# A nanobody against a SnoaL-like protein from Sphingomonadaceae

The target was a SnoaL-like domain-containing protein from Sphingomonadaceae: MALEWVADFFRDADTVKIDNLAKWFADDIDLRFANNPAIRDKQTAVEVMGGFYSSIAGMKHEPVHMYAAGDDDTASQYAIVTYTRHDGRDVPLPVSSLLHRNAAGQLDKLWIYIDIAPLYAEATA

The starting nanobody was: QVQLVESGGALVQPGGSLRLSCAASGFTVRYYEMRWYRQAPGKEREWVAGMNAPFGVISYEDSVKGRFTISRDDARNTVYLQMNSLKPEDTAVYYCNVLKGSNYWGQGTQVTVSS

In silico complex, binder last:
């Protein structure tokens, strides 16, 4: 029960289908994605994440640490996330996420901390 | 719905400059990867430049690096391609493209570089 909803969220996120992600968002979600300015409305958050999803061919979260606080509605996850590029290369990156779900079970906080630059680097070999 | 309208194509002399525009509607260009492609007569459509999302990383095909610049005006929801030092081999129909669930294309704008 604790943290099952976090696993469910990241399983849906890993589908790389924007509708599977967007169903988790509260209308007043606070989305922070790397160093982008905070986004505090669902429509914009869905567009931003949809654009990101279009830029990748796949994504897989492999959790390393997961923690819950209080009433289990606040959680953090440190994961290695493997992104698949459209050219077929896999890029594993460390990602920390902070999440909060509201009384309706929707996310009103999703803070994703990542150095995204290696995803867009030219191949070195 | 999603629409892309290119403009600014013209006949120019070698060494000249031209700025193409792609006016977008039905989505916000800032949040999606915007691309320019071109198609010369008898050739396949080839990628020229892109600006990814949401991080705005810019990339160019090798033969246009240093001569072409992609940019974006968020207030006008418009993407530009500034083309400098034009060569006859740049002659093509230029297309704007976005991937938003599927690929969307404009109708294209003709660029002709000739003496």
């Amino acid at each position: 029960m604790a943290l099952e909803w976090v696993a469910d969220f990241f399983r849906d996120a890993d589908t790389v289908k924007i509708d599977n992600l967007a169903k988790w968002f509260a209308d007043d979600i606070d989305l922070r994605f790397a160093n982008n300015p905070a986004i505090r409305d669902k429509q914009t958050a869905v567009e931003v994440m949809g654009g990101f999803y279009s830029s990748i061919a796949g994504m897989k979260h492999e959790p390393v640490h997961m923690y819950a606080a209080g009433d289990d509605d606040t959680a953090s996850q440190y994961a290695i996330v493997t992104y698949t590029r459209h050219d077929g290369r896999d890029v594993p990156l460390p990602v920390s996420s902070l999440l909060h779900r509201n009384a309706a079970g929707q996310l009103d906080k999703l803070w994703i901390y990542i150095d995204i630059a290696p995803l867009y680097a030219e191949a070195t070999a | 719905q999603v629409q892309l309208v290119e403009s600014g194509g013209a006949l120019v002399q070698p060494g000249g400059s031209l700025r193409l525009s792609c006016a977008a509607s039905g989505f916000t260009v800032r949040y999606y990867e915007m691309r320019w492609y071109r198609q010369a007569p008898g050739k396949e459509r080839e990628w020229v430049a892109g600006m990814n999302a949401p991080f705005g990383v810019i990339s160019y095909e090798d033969s246009v690096k240093g001569r072409f610049t992609i940019s974006r005006d968020d207030a006008r929801n418009t993407v530009y391609l500034q083309m400098n030092s034009l060569k006859p081999e740049d002659t093509a129909v230029y297309y704007c493209n976005v991937l938003k669930g599927s690929n969307y294309w404009g109708q294209g704008t003709q660029v002709t570089v000739s003496s």

The site centred on a target helix carrying Thr44, Glu47, Val48, Gly50, Gly51, Phe52, Ser54 and Ser55. Nearby lay Phe33 and Ala34 on a strand, Asn36, Ile39, His86 and Glu122 in loops, and Ile116 and Tyr120 on another helical stretch. The nanobody's CDR1 and CDR3 met the central helix, while CDR2 reached from it toward Phe33 and Tyr120. Numbering is sequential along each chain, with no antibody scheme applied.

All structures and effects here came from a prediction model, and real binding may differ. Each step made a substitution in the template, meaning the best nanobody so far, and was judged against it.

## CDR2 at the central helix

The first substitution was N52Y, at a CDR2 asparagine that touched only the target's Tyr120. Predicted binding was much stronger, and this variant became the template. The tyrosine lay against target Gly51, Ser55 and Tyr120 and hydrogen-bonded to the backbone of target Phe52, so its ring probably filled a space that asparagine could not span. Elsewhere, the binder's Thr28 and Tyr32 gained contacts with Glu47, while its Pro54 drew away from target Phe33, Val48 and Phe52.

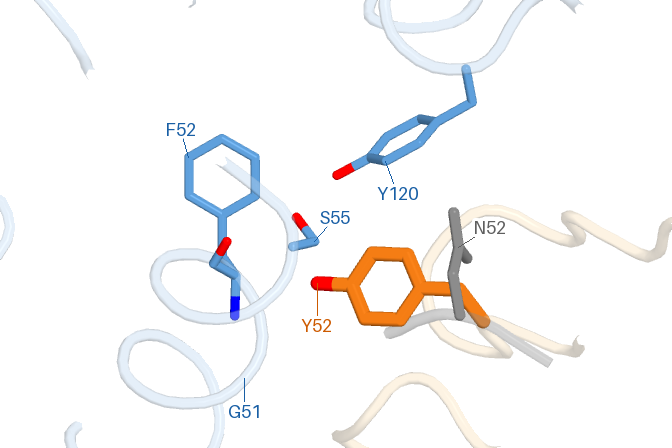
N52Y beside target Gly51, Phe52, Ser55 and Tyr120, with the old side chain in gray, the new one in orange and target residues in blue. Throughout, dashed lines are the polar contacts of just the one model drawn; a bond that most other predictions lack is treated as absent in the text.

## CDR1 and CDR3 along the helix

T28S trimmed a CDR1 threonine that hydrogen-bonded to target Glu47 through both backbone and side chain. The variant scored level with the template, which was retained. Serine kept those bonds, suggesting that the methyl group mattered little. The binder's Tyr32 lost touch with Glu47 at no apparent cost.

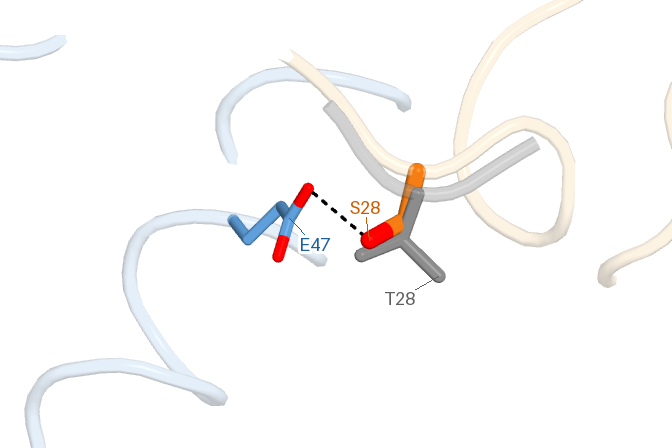
T28S beside target Glu47.

In CDR3, L99Y replaced a leucine whose backbone hydrogen-bonded to target Ser54. The calculation disfavored it. Tyrosine preserved that bond and added contact with Ser54 and His86, while the binder's Tyr32 again left Glu47. These contacts did not explain the decline, though the ring may have been awkward to accommodate.

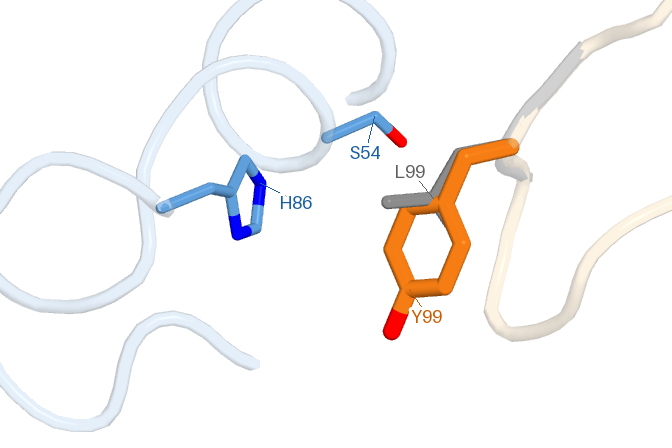
L99Y with target Ser54 and His86.

F27W enlarged a CDR1 phenylalanine that only grazed target Glu47. It scored far below the template. Tryptophan found no lasting contact with the target, and the Tyr32 contact with Glu47 was lost. Residue 27 often tucks into the nanobody and supports CDR1, so the bulkier ring may have disturbed the loop.

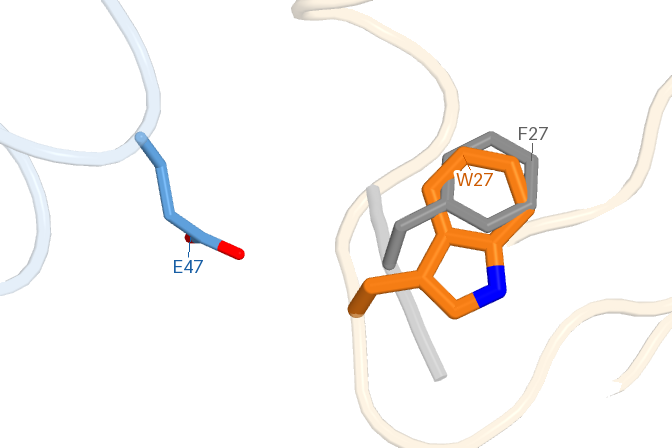
F27W near target Glu47.

## Tyrosines facing the helix

Y52F removed the hydroxyl from the binder's Tyr52, which touched target Gly51, Ser55 and Tyr120 and bonded to the backbone of Phe52. This was predicted to destabilize the complex severely. The model could not place the nanobody reliably, leaving no contacts to inspect. This particular template may have depended on that hydrogen bond to fix its position.

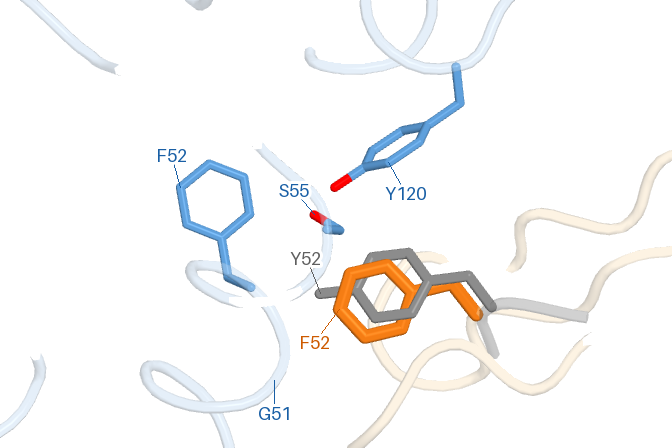
Y52F among target Gly51, Phe52, Ser55 and Tyr120.

Y32N changed a CDR1 tyrosine that lay across target Glu47, Gly50, Gly51 and Ser54. Predicted binding was much weaker, and no dependable docking emerged. Glycines leave a flat patch on a helix that an aromatic ring can cover closely, and a short polar amide presumably could not do the same.

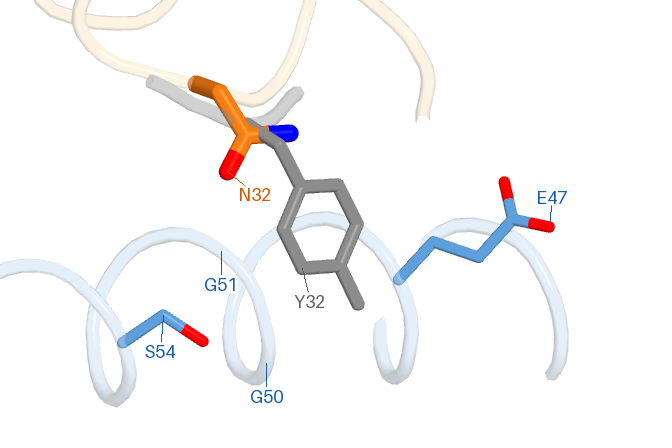
Y32N facing target Glu47, Gly50, Gly51 and Ser54.

Next door, the binder's Tyr31 rested on target Thr44, Glu47 and Val48, and Y31Q exchanged it for glutamine. The calculation strongly disfavored the change, and the binding orientation became uncertain. A flexible amide was probably a poor replacement for a broad ring over the nonpolar parts of those side chains.

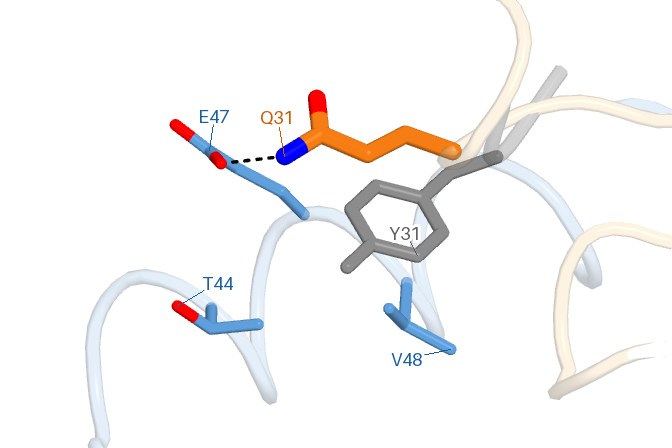
Y31Q with target Thr44, Glu47 and Val48.

## The start of CDR1 and the tip of CDR2

F27Q put a polar side chain in place of the binder phenylalanine that brushed Glu47. The variant scored below the template. Glutamine made no persistent target contact, and although the binder's Lys100 gained a salt bridge to Glu47, its Thr28 and Tyr32 both let go of that residue. CDR1 may have shifted without hydrophobic support at position 27.

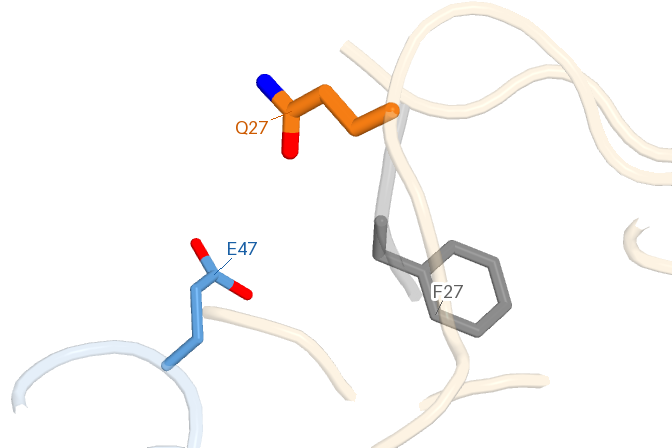
F27Q near target Glu47.

At the tip of CDR2, P54Y replaced a proline that by now made only glancing contact with target Asn36. It was predicted to stabilize the complex greatly, and the template from here on carried N52Y + P54Y. The new ring sat among target Phe33, Asn36, Ile39 and Val48, and its backbone hydrogen-bonded to Asn36. The binder's Phe55 regained contact with target Phe52, and its Tyr52 traded nonpolar contact with Gly51 for a hydrogen bond to that residue's backbone. Filling a largely hydrophobic recess was the likely benefit, perhaps helped by freeing the backbone from proline.

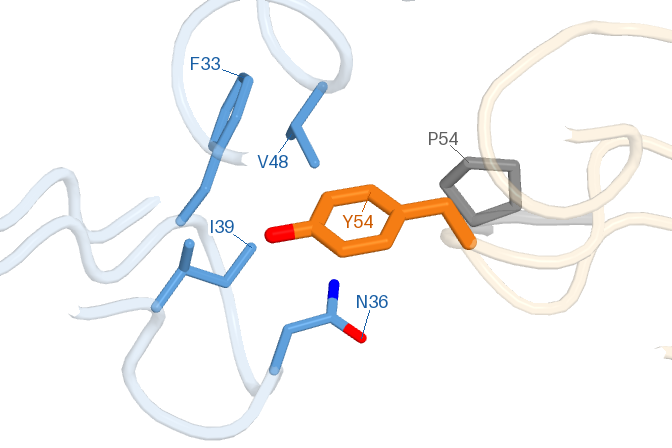
P54Y among target Phe33, Asn36, Ile39 and Val48.

F27R brought a positive charge to the binder position where phenylalanine skimmed the acidic Glu47. Predicted binding weakened. Arginine did lie against Glu47, form a salt bridge with it and hydrogen-bond to target Thr44, but the binder's Thr28 and Tyr32 lost their hold on Glu47. An exposed salt bridge apparently could not repay the disturbance to the loop.

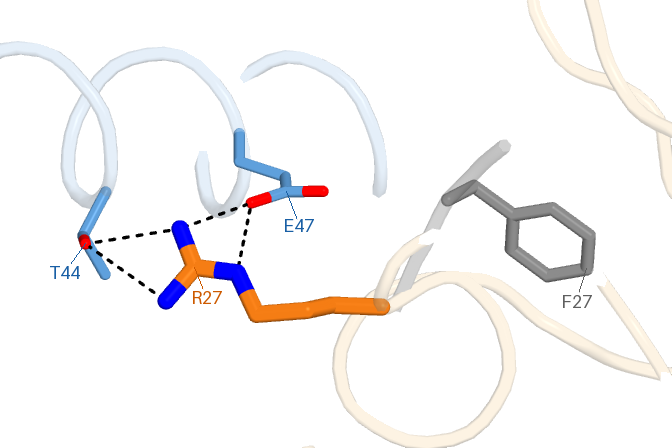
F27R with target Thr44 and Glu47.

F55V shrank the CDR2 phenylalanine that nestled against target Phe33, Phe52, Ile116 and Tyr120. The result fell below the template. Valine reached only Tyr120, and the binder's Tyr54 now bonded to Asn36 through its side chain instead of its backbone. Valine was hydrophobic but probably too short to fill this aromatic pocket.

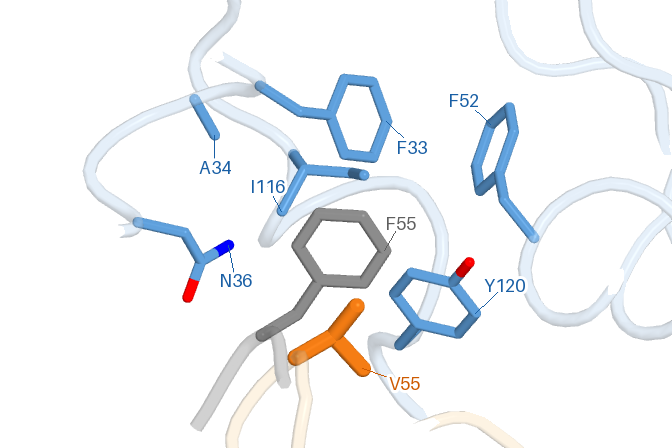
F55V with target Phe33, Phe52, Ile116 and Tyr120.

F27L tried an aliphatic residue in place of the binder's Phe27, at the fringe of Glu47. The calculation was indifferent, and the template stood. Leucine made the same marginal contact and left the neighboring interactions intact. Taken with tryptophan, glutamine and arginine, this suggested that the position needed a moderately sized hydrophobic residue to support CDR1.

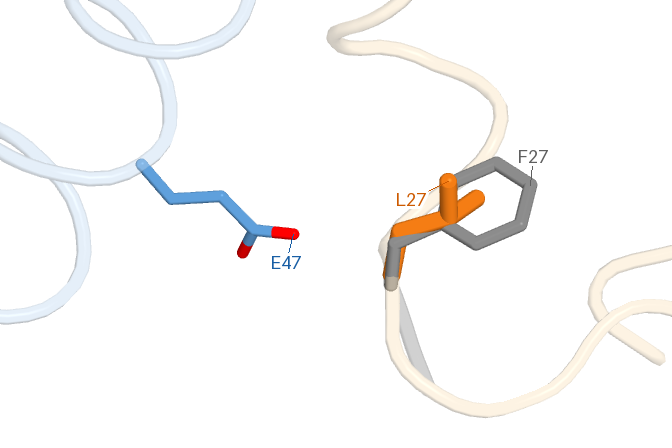
F27L near target Glu47.

F55R placed arginine where the binder's Phe55 met target Phe33, Phe52, Ile116 and Tyr120. It scored far below the template, and the model settled on no trustworthy arrangement. Arginine had the length that valine lacked, but burying its charge among these hydrophobic side chains would probably be costly.

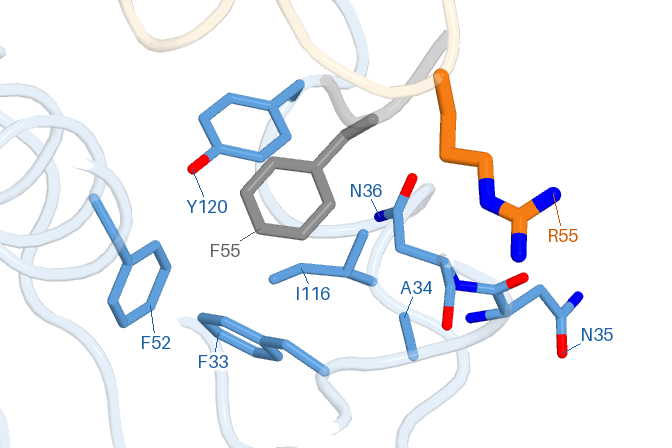
F55R laid onto the template's pose, with target Phe33, Phe52, Ile116 and Tyr120.

## The CDR2 hydroxyls

Y52F was tried again, now with Tyr54 in the binder. In this template, Tyr52 hydrogen-bonded to the backbone of target Gly51 and Phe52 and touched Ser55 and Tyr120. Predicted binding was essentially unchanged, so tyrosine stayed. Phenylalanine gave up the hydrogen bonds but kept the ring contacts. The contrast with the earlier attempt suggested that Tyr54 anchored the loop well enough to make this hydroxyl dispensable.

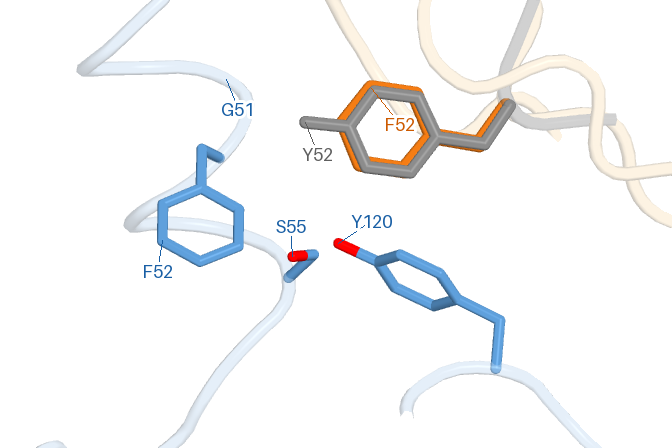
Y52F in the Tyr54 template, with target Gly51, Phe52, Ser55 and Tyr120.

Y54F took the hydroxyl from the binder ring lodged among target Phe33, Asn36, Ile39 and Val48. The variant scored about the same and was not carried forward. Phenylalanine reproduced those contacts, including the backbone hydrogen bond to Asn36, which pointed to the ring as the useful part of the side chain.

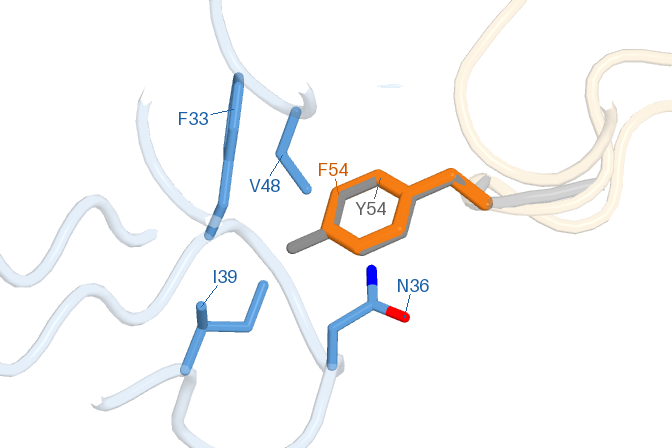
Y54F among target Phe33, Asn36, Ile39 and Val48.

## CDR3 and the flank of CDR2

N103D added a negative charge at a CDR3 position with no consistent target contact. It was neither favored nor disfavored, and the template remained. Aspartate also stayed clear of the target, presumably too far away for its charge to matter.

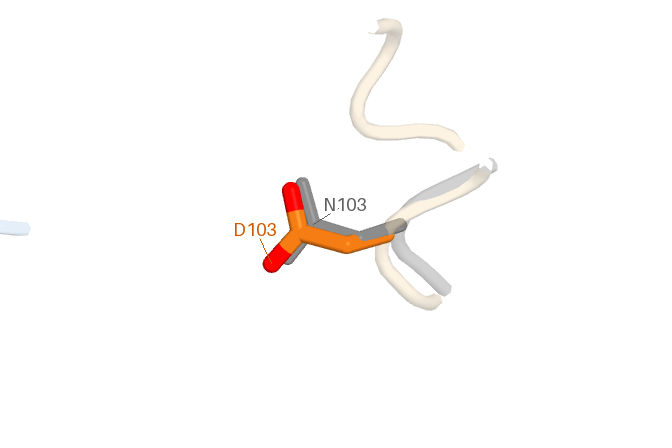
N103D, with no target residue close enough to be drawn.

V57L lengthened a CDR2 valine that leaned on target Tyr120. The predicted stability of the complex hardly moved, and valine was kept. Leucine touched the same tyrosine and nothing new, so the extra carbon seemed to have little to offer.

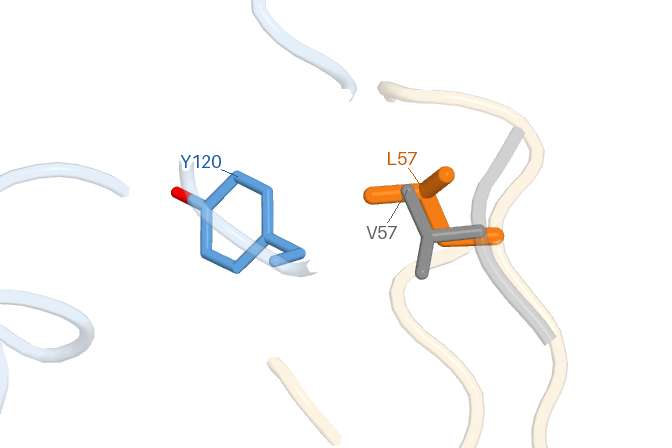
V57L beside target Tyr120.

## Positions 31 and 52 on the helix face

Y31H substituted a smaller, more polar ring for the binder tyrosine covering target Thr44, Glu47 and Val48. The change was predicted to destabilize the complex. Histidine stayed against Glu47 and Val48 and added a hydrogen bond to Glu47, but no longer reached Thr44. As with glutamine, broad coverage appeared more valuable here than polar bonding.

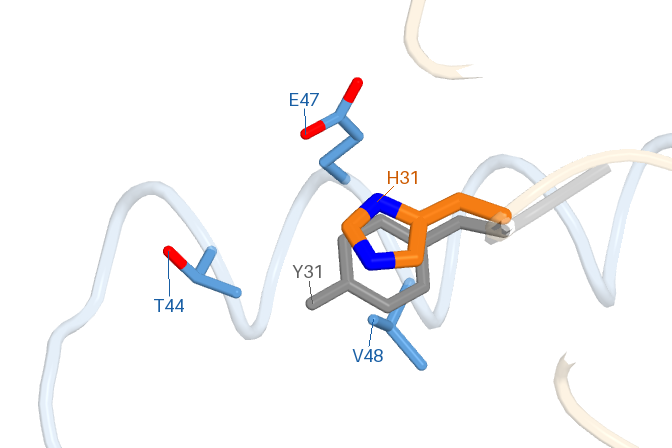
Y31H with target Thr44, Glu47 and Val48.

Y52N restored the starting residue in place of the binder's Tyr52, which bonded to the backbone of target Gly51 and Phe52 and lay against Ser55 and Tyr120. Predicted binding dropped sharply. Asparagine only brushed Ser55 and Tyr120, and the binder's Tyr32 slipped off Glu47. Since phenylalanine had been tolerated in this same template, the missing ring was the likely cause.

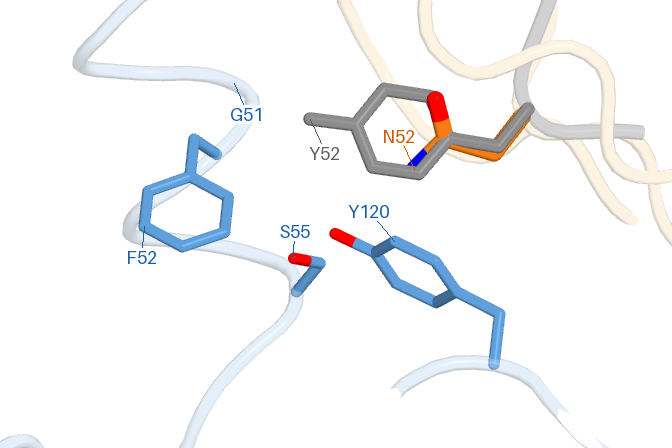
Y52N with target Gly51, Phe52, Ser55 and Tyr120.

## What this target wants from a binder

The best design carried N52Y + P54Y and scored far above the starting nanobody: QVQLVESGGALVQPGGSLRLSCAASGFTVRYYEMRWYRQAPGKEREWVAGMYAYFGVISYEDSVKGRFTISRDDARNTVYLQMNSLKPEDTAVYYCNVLKGSNYWGQGTQVTVSS

Its interface was confidently predicted. Beyond the CDR1 and CDR2 contacts, the binder's Leu99 rested against target His86, and its framework Lys65 formed a salt bridge with target Glu122.

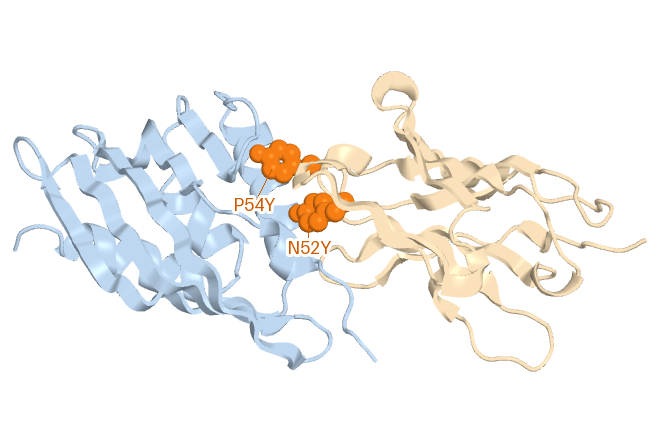
The final complex, with the target in pale blue, the binder in pale orange and the side chains that differ from the start as orange spheres.

The predictions favored aromatic coverage of the central helix and the hydrophobic surface beside it. In CDR1, that meant Tyr31 over target Thr44, Glu47 and Val48, and Tyr32 over the flat patch at Gly50 and Gly51. In CDR2, it meant a ring at position 52 against target Ser55 and Tyr120, another at 54 among Phe33, Ile39 and Val48, and Phe55 in the pocket formed by Phe33, Phe52, Ile116 and Tyr120. Phenylalanine served at binder position 54, and also at 52 once Tyr54 was present, although tyrosine was the safer choice at 52.

Around this core, the calculation preferred phenylalanine or leucine at binder position 27, and tolerated serine at 28, leucine at 57 and aspartate at 103. It disfavored smaller polar residues at 31, 32 and 52, valine or arginine at 55, tyrosine at 99, and oversized, polar or charged residues at 27. New hydrogen bonds or salt bridges to the target's Glu47 did not make up for giving up a well-placed hydrophobic side chain.